The starting design, an 88-residue helical minibinder, lays its second helix across a methionine-rich surface of a TfoX N-terminal domain-containing protein from Microbacterium.

Target: MAYDEELADRIRAYAPVSDDATEMKMFGGIAWMLRGHMYAGITRSSLMVPVGRDGMDEAIARGAKPMTMGSKTMAGFVTVDDPTDEQLAEWIGASVERVAQLPPKEKNPKRATA

Starting design: SDEEEIEILKNLAKYLNVPEDSEKAKELAFMFMVVRLTTEDPEFEKILYNLVEEGVSKEKIKEYAKKYPKYAEQLESLFEALEEKVKQ

Binder Phe30, Val34, Leu37 and Thr38 rest on the target's strands, while helix 1 meets target Phe27 and helix 5 meets target Met69. Binder Glu40 and Glu45 form salt bridges with target Arg98 and Lys105, respectively. All structures and outcomes come from comparing computed models, not from measurement. Each mutant is made from and judged against the template, the best design so far.

## Positions 30 and 84

Mutating phenylalanine 30 to tyrosine and glutamate 84 to lysine basically leaves predicted binding where it is. The added hydroxyl hydrogen-bonds to the backbone of target Ile30 and Ile42, but position 84 loses its hydrogen bonds to target Ser71. The effects may cancel, and neither mutation is kept.

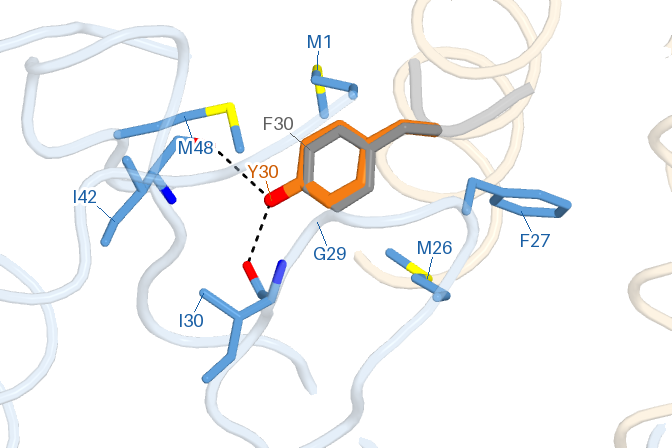
Phenylalanine 30 (gray) to tyrosine (orange), with target residues including Ile30 and Ile42 in blue. Each close-up shows one of several predicted models, with close polar atoms joined by dashes; the text goes by what most predictions agree on, which may be fewer bonds.

## Positions 78 and 88

With leucine 78 changed to arginine and glutamine 88 to alanine, predicted binding is weaker than the template's. The arginine lies near target Arg53, suggesting charge repulsion, while position 88 only grazes target Gly70 in either form.

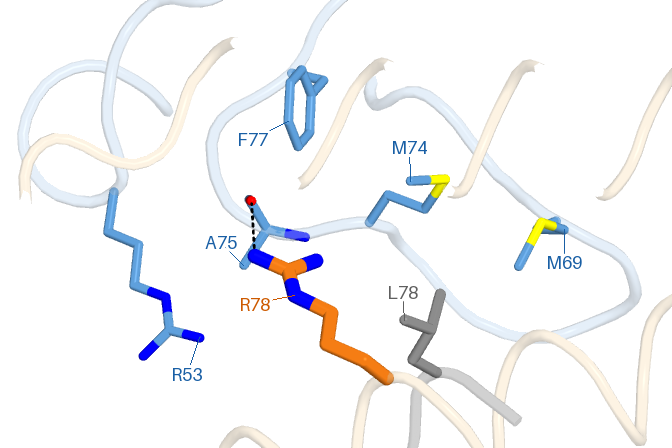
Leucine 78 to arginine, with target Arg53 and Met69.

## Position 49

After mutation of tyrosine 49 to glutamine, expected affinity roughly matches that of the template, which stays. Packing against target Lys110 mostly disappears, so it appears to contribute little.

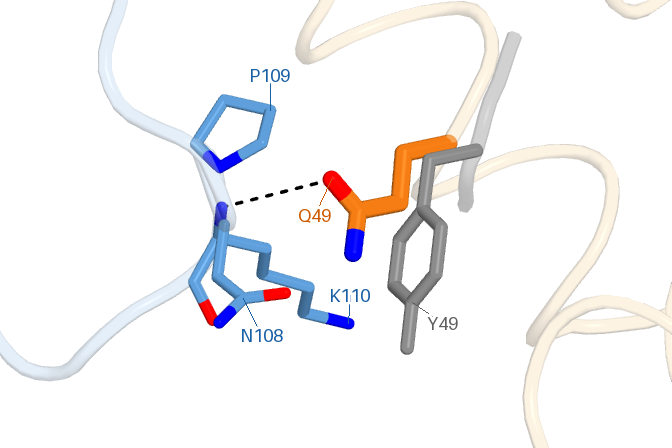
Tyrosine 49 to glutamine, with target Pro109 and Lys110.

## Positions 26 and 84

Changing lysine 26 to phenylalanine and glutamate 84 to leucine pushes predicted binding downward. Position 26 still rests on target Phe27, but leucine cannot reproduce the hydrogen bonds to target Ser71, and binder Leu37 leaves target Met24. Either mutation could be responsible.

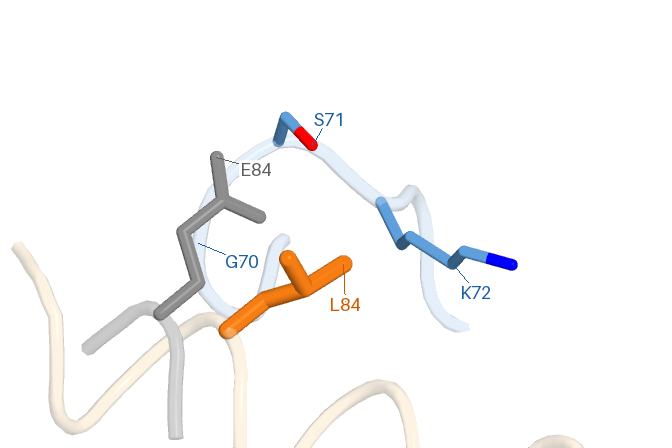
Glutamate 84 to leucine, with target Ser71 and Lys72.

## Positions 5 and 39

With glutamate 5 changed to aspartate and threonine 39 to isoleucine, modelled binding is stronger, and this mutant becomes the template. The shorter Asp5 keeps target Phe27 but releases Met26, and Ile39 preserves a backbone hydrogen bond to target Lys105. Binder Arg36 switches its hydrogen bonding from target Lys105 to the Lys107 backbone, and binder Lys46 meets target Pro109. These rearrangements do not clearly explain the gain or single out either mutation.

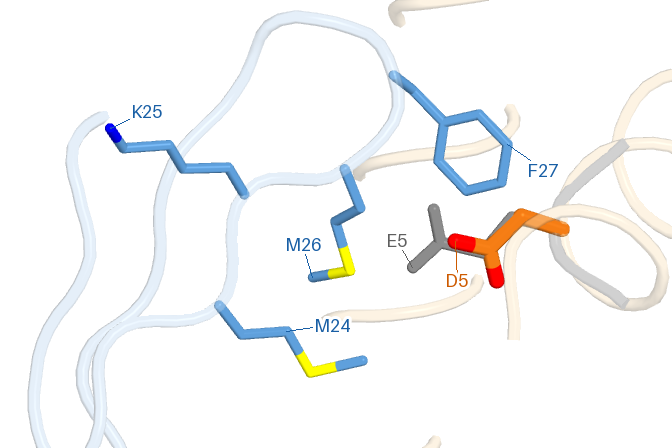
Glutamate 5 to aspartate, with target Met26 and Phe27.

## Positions 1 and 78

After mutation of serine 1 to glutamate and leucine 78 to isoleucine, the binder loses predicted affinity. Glu1 gains packing against target Phe27, while position 78 gives up only glancing contact with target Met69 and Met74. The contacts offer no clear cause.

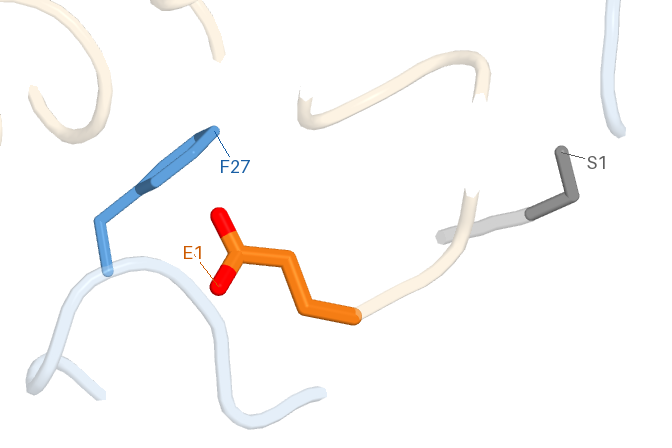
Serine 1 to glutamate, with target Phe27 and the old binder overlaid on the new pose.

## Positions 4 and 45

Mutating glutamate 4 to glycine and glutamate 45 to lysine drives computed binding down. Glycine loses the hydrogen bond to target Asn108, and Lys45 confronts target Lys105 with a like charge in place of a salt bridge. Binder Glu40 also parts from target Arg98. These losses probably outweigh a new bridge from binder Asp5 to target Lys110.

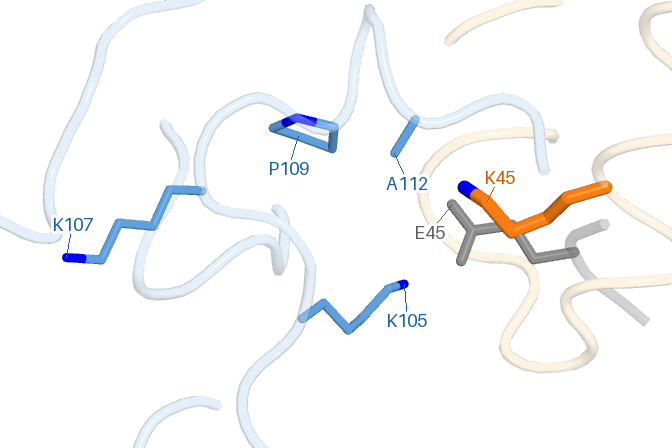
Glutamate 45 to lysine, with target Lys105 and Pro109.

## Positions 29 and 30

With alanine 29 changed to isoleucine and phenylalanine 30 to leucine, predicted binding is far weaker, and the binder cannot be placed reliably. In the template, Ala29 lies against target Phe27, and Phe30 nestles among target residues including Met26, Ile30 and Met48. Crowding at the first site or underfilling at the second is plausible.

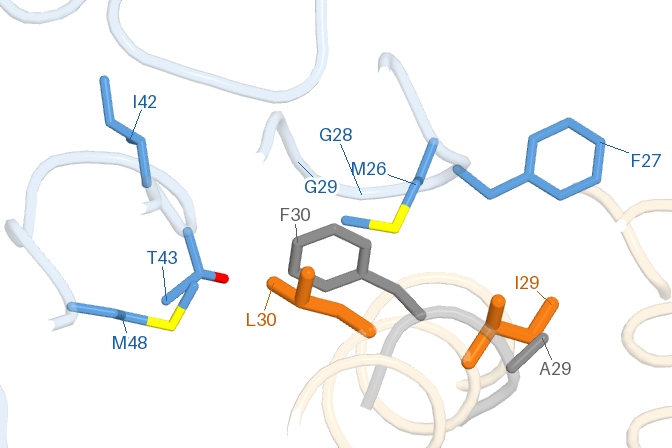
Alanine 29 to isoleucine and phenylalanine 30 to leucine, with target Met26, Phe27 and Met48.

## Glutamate at position 30

After mutation of phenylalanine 30 to glutamate, expected affinity falls below the template's. The binder shifts, and the carboxylate pairs with target Arg44 instead of occupying the ring's hydrophobic pocket. A salt bridge apparently cannot repay the lost packing.

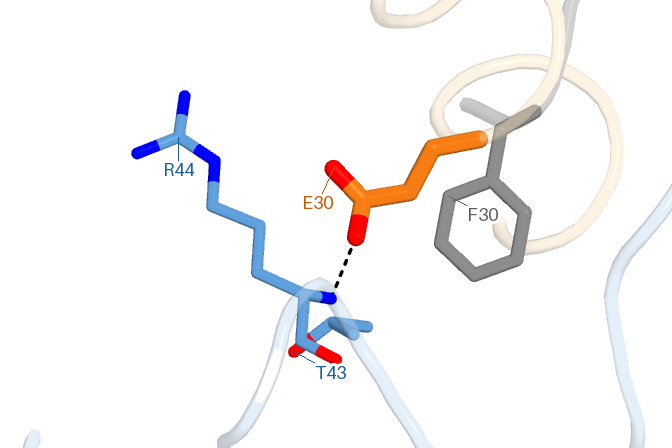
Phenylalanine 30 to glutamate, with target Thr43 and Arg44 and the old binder overlaid on the new pose.

## Tyrosine at position 30

Changing phenylalanine 30 to tyrosine alone pushes predicted binding upward, giving a new template. The ring keeps most of its packing, while its hydroxyl hydrogen-bonds to the backbone of target Ile30 and Ile42, probably anchoring it in the pocket. Binder Leu37 also gains a main-chain hydrogen bond with target Met38. In the first mutant, Lys84 or the different template may have masked this benefit.

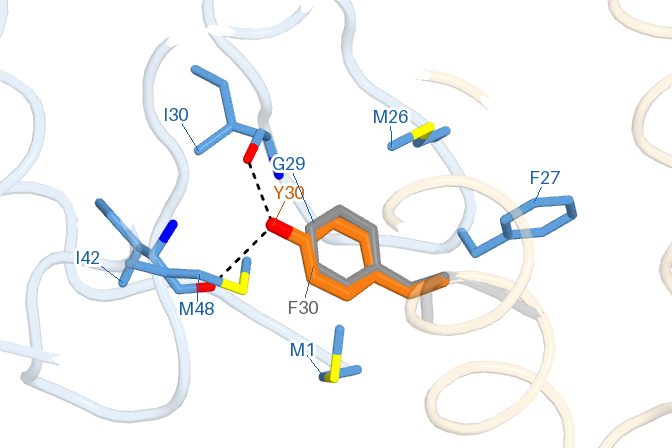
Phenylalanine 30 to tyrosine, with target Ile30, Ile42 and Met48.

## Position 40

With glutamate 40 changed to arginine, modelled binding is weaker than the template's. Packing on target Leu102 survives, but the bridge to target Arg98 goes, as does the bond between binder Leu37 and target Met38. Charge seems to matter here beyond packing alone.

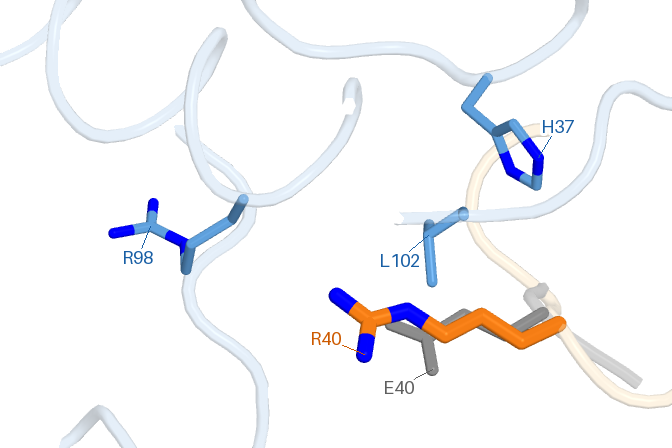
Glutamate 40 to arginine, with target Arg98 and Leu102.

## Position 46

After mutation of lysine 46 to proline, the binder shows a predicted loss of affinity. Both residues merely brush target Pro109, so the contacts do not explain it. Proline, lacking an amide hydrogen, may disturb helix 3.

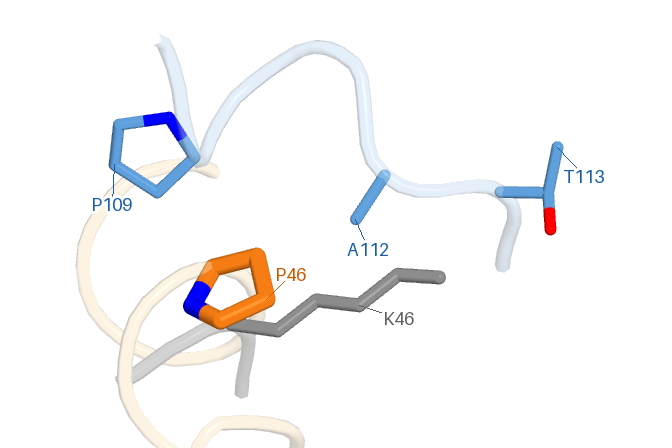
Lysine 46 to proline, with target Pro109.

## Positions 40 and 78

Mutating glutamate 40 to glutamine and leucine 78 to phenylalanine sends computed binding sharply downward. The neutral amide forfeits the bridge to target Arg98, and binder Leu37 again loses its bond to target Met38. Position 78 makes no lasting target contact either way, though the bulkier ring might strain the binder's own packing.

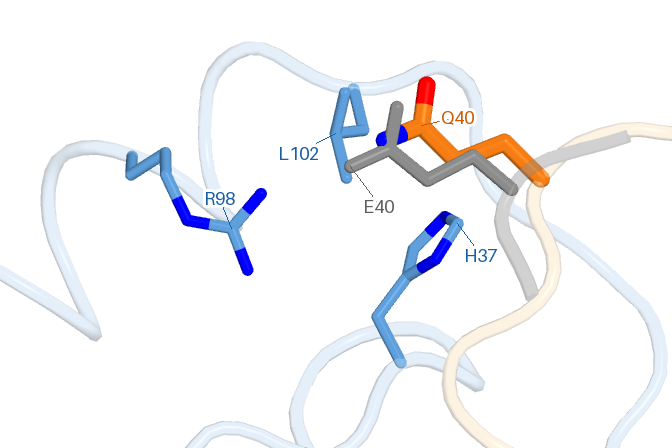
Glutamate 40 to glutamine, with target Arg98 and Leu102.

## Position 38

With threonine 38 changed to tryptophan, predicted binding is far weaker. The indole reaches target Gly52 and Gly76 but abandons target Met38, which also loses its bond to binder Leu37. More distant contacts break too, suggesting that the large ring props the interface open.

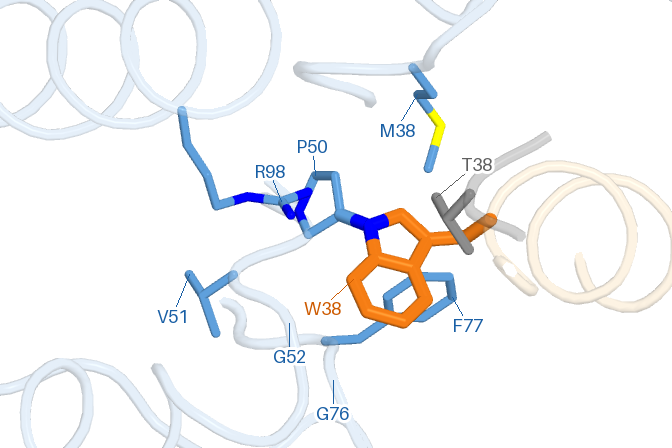
Threonine 38 to tryptophan, with target Met38, Pro50 and Phe77.

## Position 53

After mutation of glutamate 53 to glycine, expected affinity is on a par with the template's, and the mutation is not kept. A salt bridge to target Lys110 disappears, but the Gly53 backbone and binder Glu7 engage target Arg111, perhaps compensating.

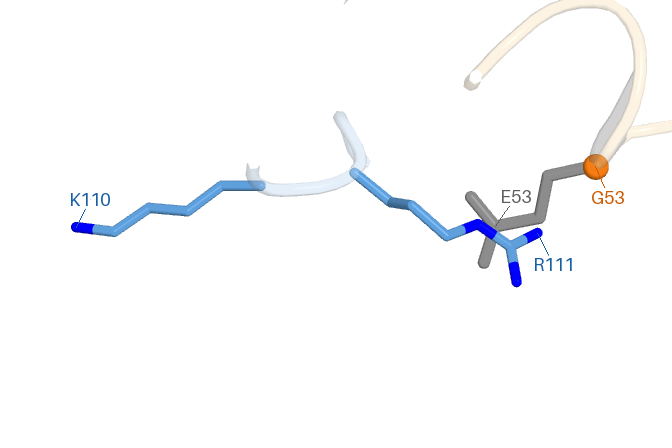
Glutamate 53 to glycine, with target Lys110 and Arg111.

## Positions 4 and 40

Changing glutamate 4 to aspartate and glutamate 40 to lysine lowers predicted binding. The shorter Asp4 loses the hydrogen bond to target Asn108, and Lys40 cannot pair with target Arg98. Either may contribute, although the result agrees with the other replacements of Glu40.

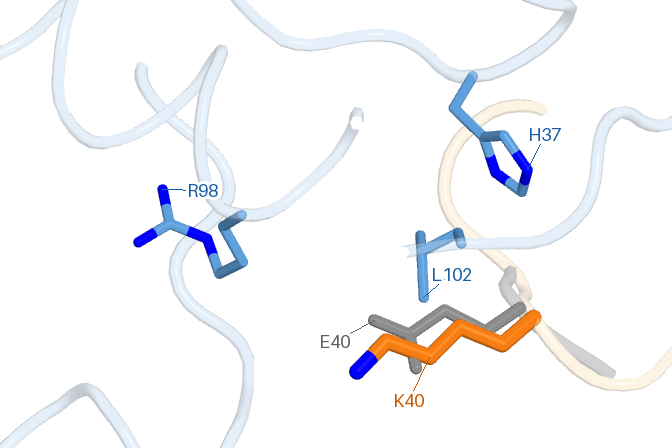
Glutamate 40 to lysine, with target Arg98 and Leu102.

## Positions 27 and 45

With glutamate 27 changed to tryptophan and glutamate 45 to arginine, modelled binding is far weaker, and no trustworthy arrangement emerges. In the template, Glu27 rests on target Met1 and Glu45 pairs with target Lys105. Added bulk, reversed charge or both may be responsible.

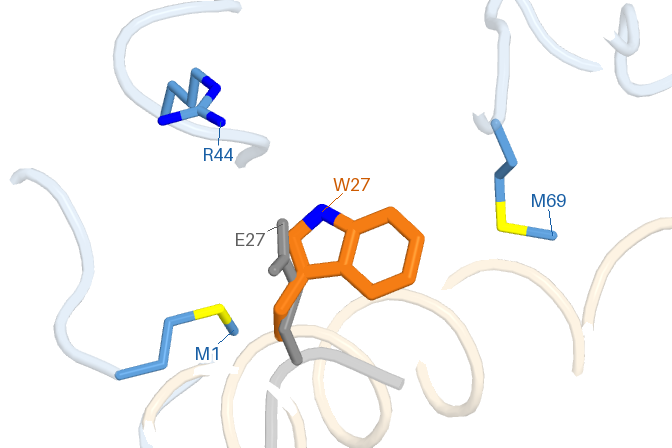
Glutamate 27 to tryptophan, overlaid on the template's pose, with target Met1, Arg44 and Met69.

## The resulting design

The best design carries glutamate 5 to aspartate, phenylalanine 30 to tyrosine and threonine 39 to isoleucine. It is predicted to bind better than the starting design, through a confidently modelled interface.

Final design: SDEEDIEILKNLAKYLNVPEDSEKAKELAYMFMVVRLTIEDPEFEKILYNLVEEGVSKEKIKEYAKKYPKYAEQLESLFEALEEKVKQ

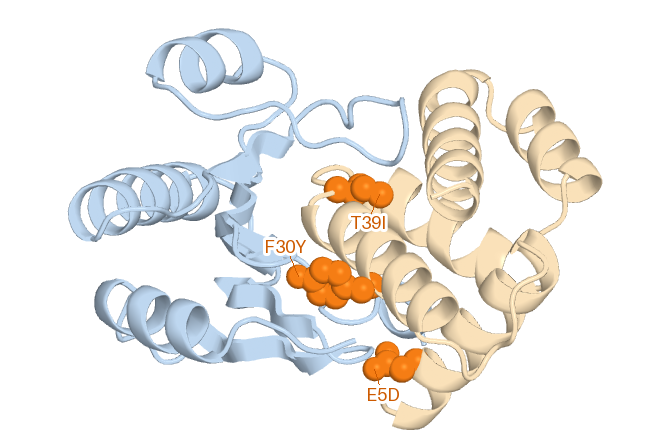
The final complex, with the target pale blue, the binder pale orange and the mutated side chains as orange spheres.

The predictions favor a largely hydrophobic helix 2, with binder Met33, Val34 and Leu37 lying on the target's strands and neighboring helices covering target Phe27 and Met69. Position 30 does best with tyrosine, whose ring fills the pocket and whose hydroxyl reaches the target's backbone, while position 38 prefers compact threonine to bulky tryptophan. Around this core, the models favor acidic side chains at position 40, facing target Arg98, and probably at 45, facing target Lys105, though the latter is changed only in double mutants. Binder Asp5 and Ile39 are supported as a pair, and positions 49 and 53 tolerate the substitutions tried. The changes to avoid are removing the ring at 30, adding great bulk at 38, introducing proline at 46 and setting positive charges against the target's basic rim.